The target is preprotein translocase subunit SecB.

Target sequence: MEKKREIQLQFRLKDVRLLQFVNLSNGWPEDDMQIGNQIQFNANTALRQVLCNMNVEYKKNDITQLIIGTQGVIEFSRESWSALYQLQGDQWVVPCGLACHLADITLGAARGMLSVKSEEAGLPRLILPLMDPRQIVRDNLRFPRQKPAPEMPLPPSAGNA

Starting minibinder: MKFDTKNIAKLKKQFRELAKDPDIPAAETFQIQADVLKSLDPKDKKEALALHQRLFREAQANQ

Predicted complex (target, then binder):
């Protein structure tokens, strides 16, 4: 008997945060919009948390109309967090299927927030279309205990800021 | 702070200064920048938005 199915990962949605709401529209276009999505995952390993950042951008003719950024904070039980740890690489590994589930949870939160924020901004009430996070999250997530140092940016010119 | 909407180079410096201000919560600084973006000349808006979004991503990476 596979013990994997008897040990269910236990986690909760600890928090949902609105990270940004950028409304650049000058009246909402009547035509179809282009909608782009970006998902980024981070971890706070000390708190046993995976942070799922969902950034959604609406464009018309390549001109940004609206951006909404949402963060789902997923907190794992100590036992489940330990189960995700792999000695090889000294890292926590979130399987792709679980990562898709976390993205789907965060996407749902983003949908709710957008519906409220758009109406408050005087726009038509915007509802994110249904979308499949499996098309965006395609690999396991890996979170080393020691974060890699940030890459050094190219030296900026004084006016580039 | 008064933002120089006629000089994109100066405006970009002002965005960076605002993002570093310890007295203003990060969410508020990004909302102020977004309001400025809405009033910009369309030719400058894309460049300023790119900086705004880069500053936002940098702030998220430091959490």

All structures and changes in binding described here come from computation, not experiment.

## Design 1: Lys38Phe/Phe56Tyr/Gln60Val

In the starting binder, our first baseline, Lys38 hydrogen-bonds to the backbone of target Ser25, Phe56 rests against target Leu19 and Gln20, and Gln60 grazes target Leu19 and Asn53. Mutating all three is predicted to impair binding severely. No reliable bound structure emerges to show which mutation is responsible.

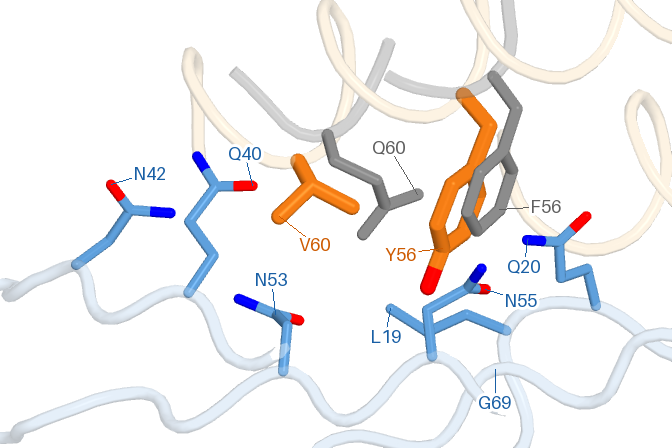
Phe56Tyr and Gln60Val near target Leu19, Gln20 and Asn53, with old side chains gray, new ones orange and target residues blue. Here and below, any dashes link polar atoms that lie close in one sampled model; some don't hold up in repeat predictions, and the text doesn't count them.

## Design 2: Lys38Arg

Lys38, on the binder's second helix and bonded to target Ser25, becomes arginine. This design far outperforms the baseline in silico and replaces it. Arg38 hydrogen-bonds to the backbones of both target Asn23 and Ser25 and lies against Asn23, while binder His52 gains a bond to target Gln20. Arginine's broad guanidinium group probably bridges two backbone sites more easily than lysine's single amine.

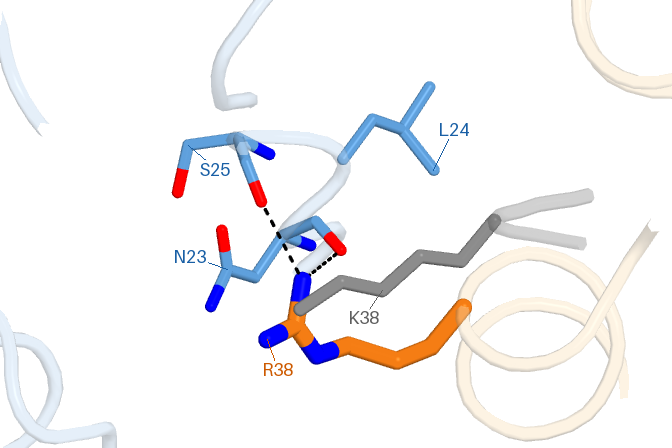
Lys38Arg beside target Asn23, Leu24 and Ser25.

## Design 3: Phe56Val

On the third helix, valine replaces the Phe56 ring that covers target Leu19 and Gln20. Predicted affinity is lower. Val56 retains only the Gln20 contact, suggesting that it is too short to cover both strand residues.

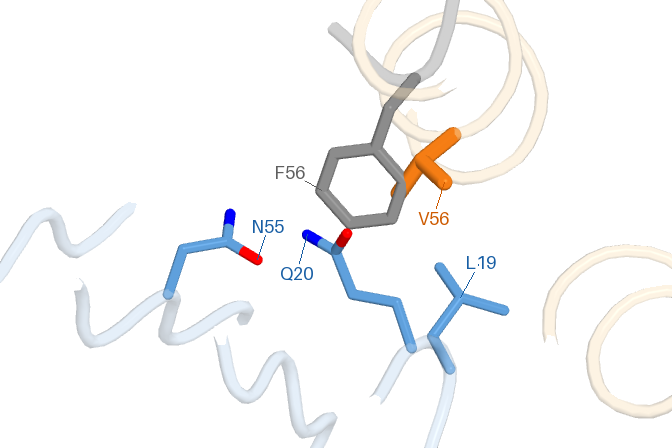
Phe56Val with target Leu19, Gln20 and Asn55.

## Design 4: Leu37Val

Leu37, which brushes target Val22 and Leu24 from the second helix, is shortened to valine. The design scores far below the baseline. Val37 sits against target Leu24, but binder His52 loses its bond to target Gln20. A beta-branched residue, less suited to a helix, may shift how the binder sits.

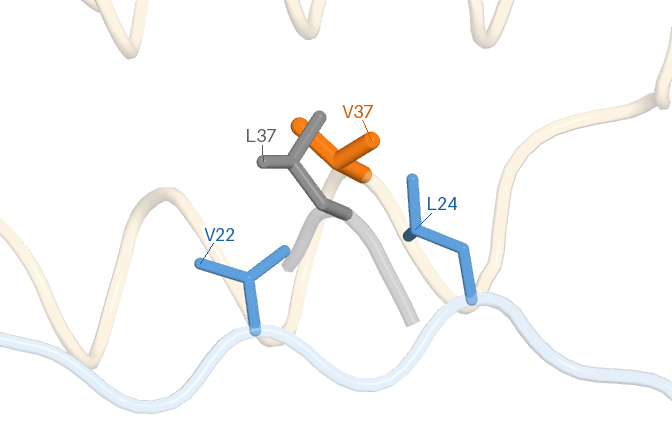
Leu37Val near target Val22 and Leu24.

## Design 5: Gln53Tyr

Binder Gln53 hydrogen-bonds to target Gln20 and contacts target Ile67. Tyrosine here is predicted to be very harmful. The binder's placement becomes uncertain, perhaps because the rigid ring cannot fit where a flexible chain does.

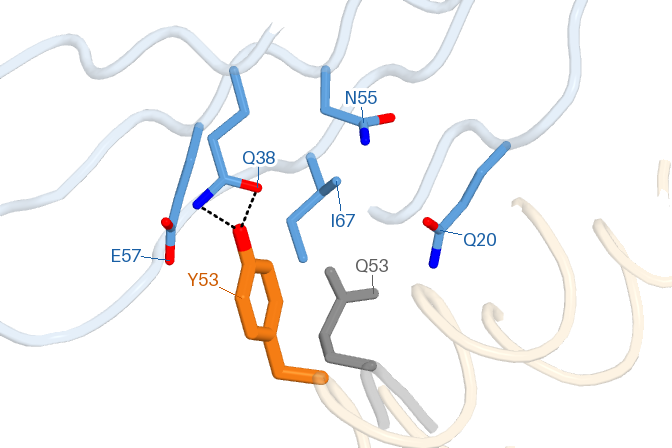
Gln53Tyr among target Gln20, Glu57 and Ile67.

## Design 6: Lys2Glu/Arg38Lys/Phe56Tyr

These mutations alter Lys2, a loop residue with no lasting target contact; Arg38, bonded to target Asn23 and Ser25; and Phe56, over target Leu19 and Gln20. Together they underperform badly in silico. Glu2 stays unengaged, Tyr56 adds a contact with target Asn55, and Lys38 only skims target Asn23 and Leu24. The lost backbone bonds are a plausible cause, though not isolated here.

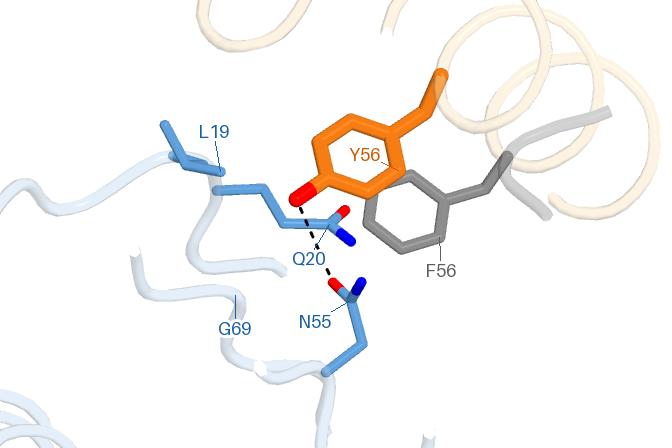
Phe56Tyr with target Leu19, Gln20 and Asn55.

## Design 7: Ala34Leu

Ala34, whose methyl group meets target Val22 from the second helix, grows to leucine. Predicted affinity is much lower, and the model finds no convincing arrangement. The helix probably lies too close to SecB's strand to admit the extra bulk.

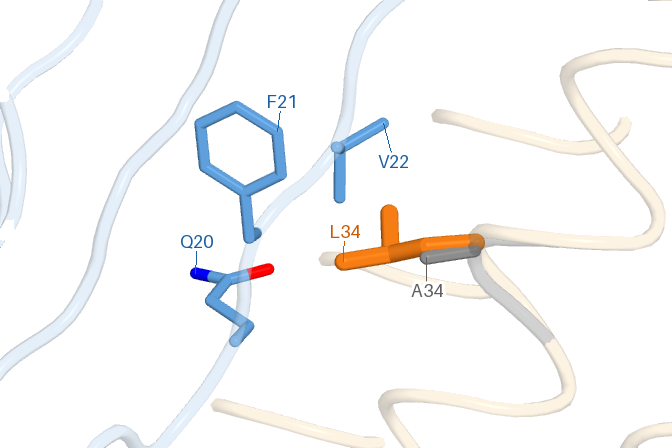
Ala34Leu, laid onto the earlier design's pose, near target Gln20, Phe21 and Val22.

## Design 8: Phe30His/Leu49Gly/Gln60Glu

Binder Phe30 grazes target Leu19, Leu49 nestles against target Leu24 and Thr64, and Gln60 lightly contacts target Leu19, Gln40, Asn42 and Asn53. The triple mutant scores far below the baseline and has no dependable pose. Glycine removes a hydrophobic side chain and may loosen the third helix, but either other mutation could contribute.

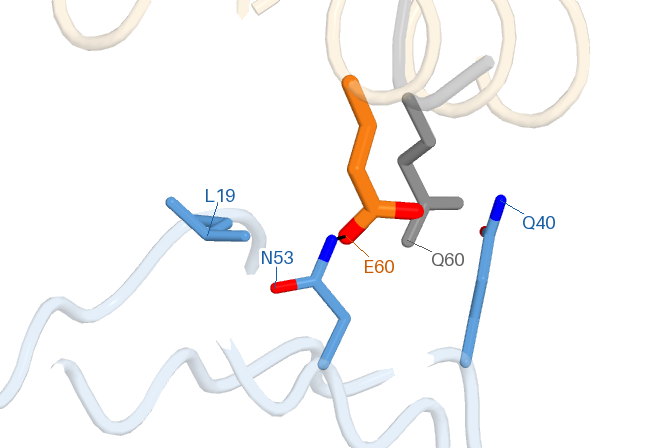
Gln60Glu near target Leu19, Gln40 and Asn53.

## Design 9: Leu37Arg/Gln53Val/Gln60Tyr

This design changes two lightly engaged binder residues, Leu37 and Gln60, along with Gln53, the partner of target Gln20 and Ile67. It is predicted to impair binding greatly. Without a trustworthy complex, contacts cannot explain why, although a charge beside the nonpolar target Val22 and Leu24 could be costly.

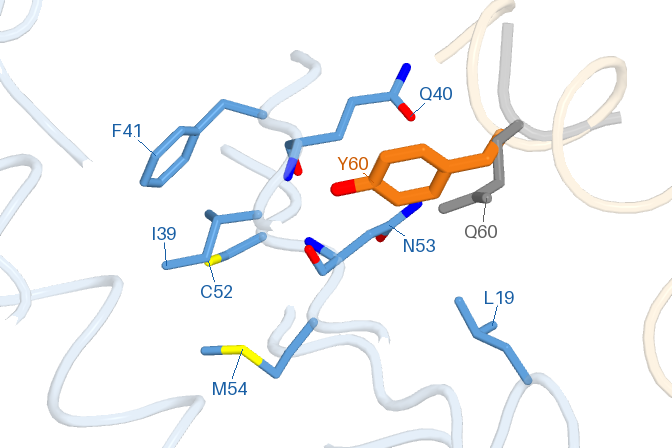
Gln60Tyr, laid onto the earlier design's pose, near target Leu19, Gln40 and Asn53.

## Design 10: Lys45Arg

Lys45, on the third helix, only just reaches target Leu24. With arginine there, predicted affinity is much higher, and the baseline now carries Lys38Arg/Lys45Arg. Arg45 hydrogen-bonds to the backbone of Leu24. This second anchor on SecB's loop apparently outweighs the loss of the bond between binder Gln53 and target Gln20.

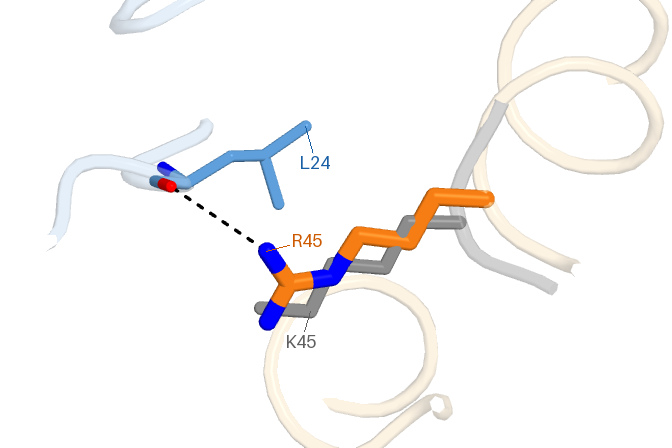
Lys45Arg beside target Leu24.

## Design 11: Ala26Met

Ala26, on the second helix, has no consistent contact with SecB. Methionine is predicted to be harmless but no real help, so the baseline stands. Met26 reaches target Leu19 and binder Gln60 gains a hydrogen bond to target Asn55, showing that added contacts need not raise predicted affinity.

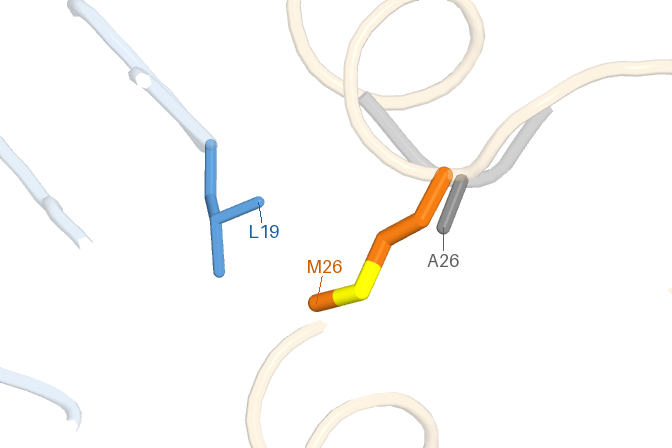
Ala26Met beside target Leu19.

## Design 12: Arg38Tyr

Tyrosine replaces the arginine that bridges the backbones of target Asn23 and Ser25. The design strongly underperforms in silico. Tyr38 leans on target Leu24 without either bond, and binder His52 loses contact with target Val22. Ring packing seems a poor substitute for those hydrogen bonds.

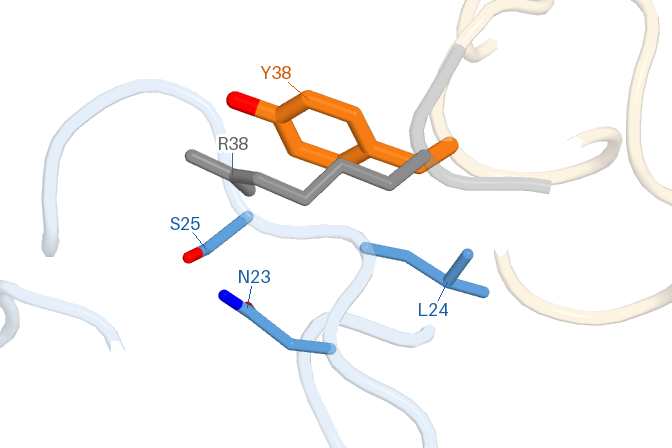
Arg38Tyr with target Asn23, Leu24 and Ser25.

## Design 13: Ala48Ile

Ala48, a third-helix residue with no stable target contact, becomes isoleucine. The mutation is predicted to be very harmful. Ile48 also stays clear of SecB, yet binder His52 loses its contacts with target Gln20 and Val22, while binder Gln31 bonds to the backbone of target Phe21 and binder Gln53 to Gln20. The added bulk may act indirectly by repositioning the helices.

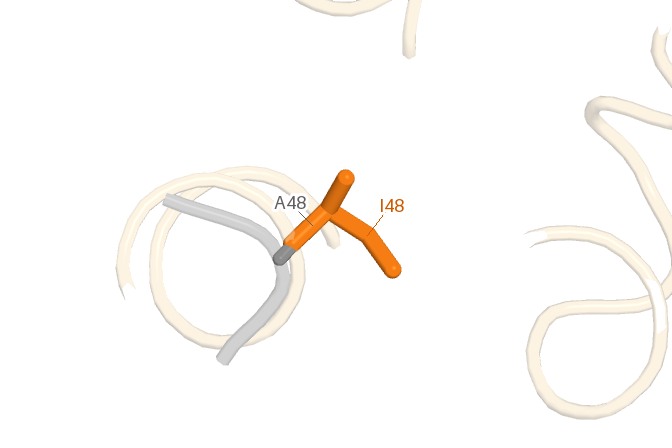
Ala48Ile, with no target residue close enough to draw.

## Design 14: Arg38Lys

Arg38, bonded to target Asn23 and Ser25, returns to lysine with nothing else changed. The result scores far below the baseline. Lys38 merely brushes target Asn23, Leu24 and Ser25, suggesting that positive charge without the backbone bonds is insufficient.

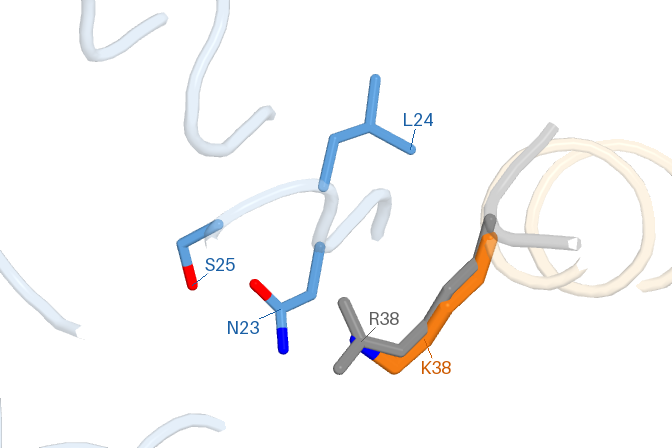
Arg38Lys near target Asn23, Leu24 and Ser25.

## Design 15: Arg38Lys/Arg45Lys/Leu49Arg

Both arginines that hold the target backbone from Asn23 to Ser25 become lysines, and arginine replaces Leu49 against target Leu24 and Thr64. Predicted affinity falls sharply, with no well-defined complex. Weaker anchors and a charge at a hydrophobic contact may both contribute.

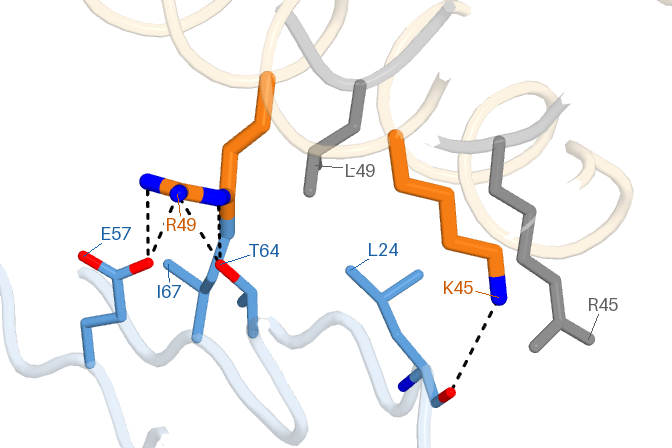
Leu49Arg and Arg45Lys among target Leu24, Glu57, Thr64 and Ile67.

## Design 16: Ala26Met/Gln53Lys/Gln60Val

In the baseline, Ala26 is unengaged, Gln53 touches target Ile67, and Gln60 makes a backbone hydrogen bond to target Asn42. The combination is predicted to improve binding and becomes the new baseline.

Lys53 keeps the Ile67 contact and adds a salt bridge with target Glu57 and a hydrogen bond to target Thr64, despite the like charge of target Lys59 nearby. Val60 preserves the backbone bond and meets target Asn53, while Met26 rests on target Leu19. Since Ala26Met alone is neutral, the other mutations probably matter, but neither is isolated.

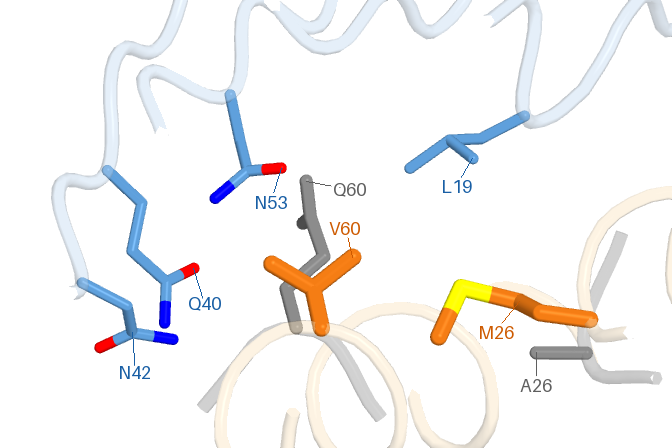
Gln60Val and Ala26Met with target Leu19, Asn42 and Asn53.

## Design 17: Arg38Gln/His52Gln/Lys53Arg

Binder Arg38 holds target Asn23 and Ser25, His52 engages target Gln20 and Val22, and Lys53 meets target Glu57, Thr64 and Ile67. Replacing all three is predicted to be very harmful. Gln38 loses both backbone bonds. Gln52 and Arg53 keep their polar partners but give up Val22 and Ile67, respectively, so lost packing may compound the damage.

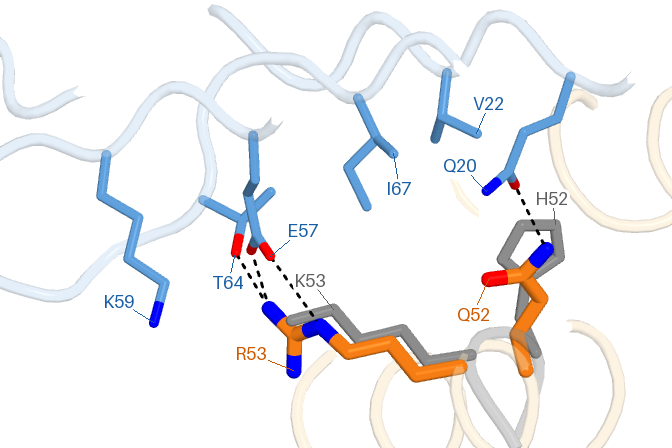
Lys53Arg and His52Gln among target Gln20, Val22, Glu57 and Ile67.

## Design 18: Phe30Leu

Leucine replaces Phe30, which skims target Leu19 and Gln20 from the second helix. This design scores far below the baseline. Leu30 settles against Leu19 and binder Phe56 reaches target Asn55, but binder His52 and Lys53 lose their packing against target Val22 and Ile67. The ring may help position its neighbors.

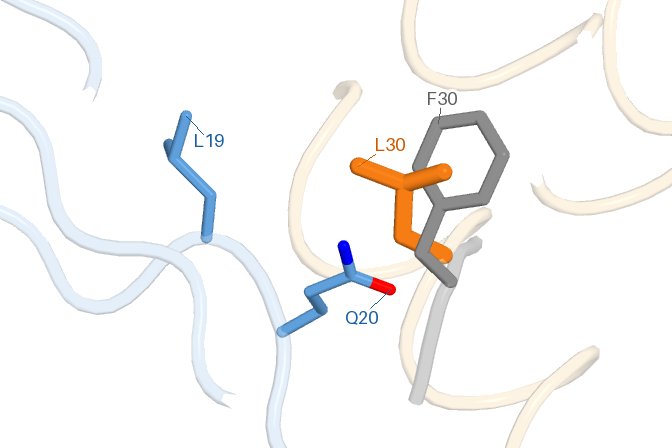
Phe30Leu beside target Leu19 and Gln20.

## Design 19: Arg38Lys

Arg38, still bonded to target Asn23 and Ser25, becomes lysine in the current baseline. Predicted affinity is essentially unchanged, and arginine is retained. Unlike in design 14, Lys38 hydrogen-bonds to the backbone of Asn23, which may explain the tolerance. The same mutation can behave differently in different backgrounds.

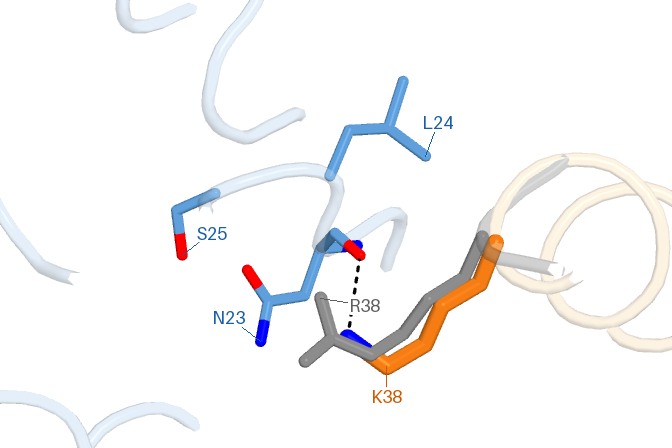
Arg38Lys alongside target Asn23, Leu24 and Ser25.

## What the predictions favor

Design 16 is the best overall and far outperforms the start in silico, with a confidently modelled interface. It carries Ala26Met/Lys38Arg/Lys45Arg/Gln53Lys/Gln60Val.

Final sequence: MKFDTKNIAKLKKQFRELAKDPDIPMAETFQIQADVLRSLDPKDRKEALALHKRLFREAVANQ

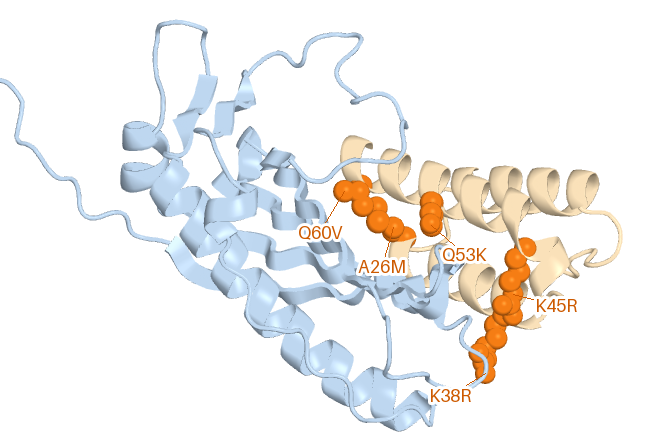
The final complex, with SecB pale blue, the binder pale orange and side chains that differ from the start as orange spheres.

The predictions favor long hydrogen-bond donors facing SecB's backbone from Asn23 to Ser25. Arginines at binder positions 38 and 45 give the clearest gains, though lysine is tolerated at 38 when it bonds to Asn23. On the third helix, the preferred pattern is hydrophobic Leu49 against target Leu24 and Thr64, His52 spanning target Gln20 and Val22, and aromatic Phe56 over target Leu19 and Gln20. A positive Lys53 near target Glu57 is favored in combination with nonpolar Met26 and Val60.

The models argue against extra bulk at binder positions 34 and 48, tyrosine at 38 or 53, and smaller replacements for Phe30, Leu37 or Phe56. Even a residue with little direct contact with SecB is not necessarily free to change.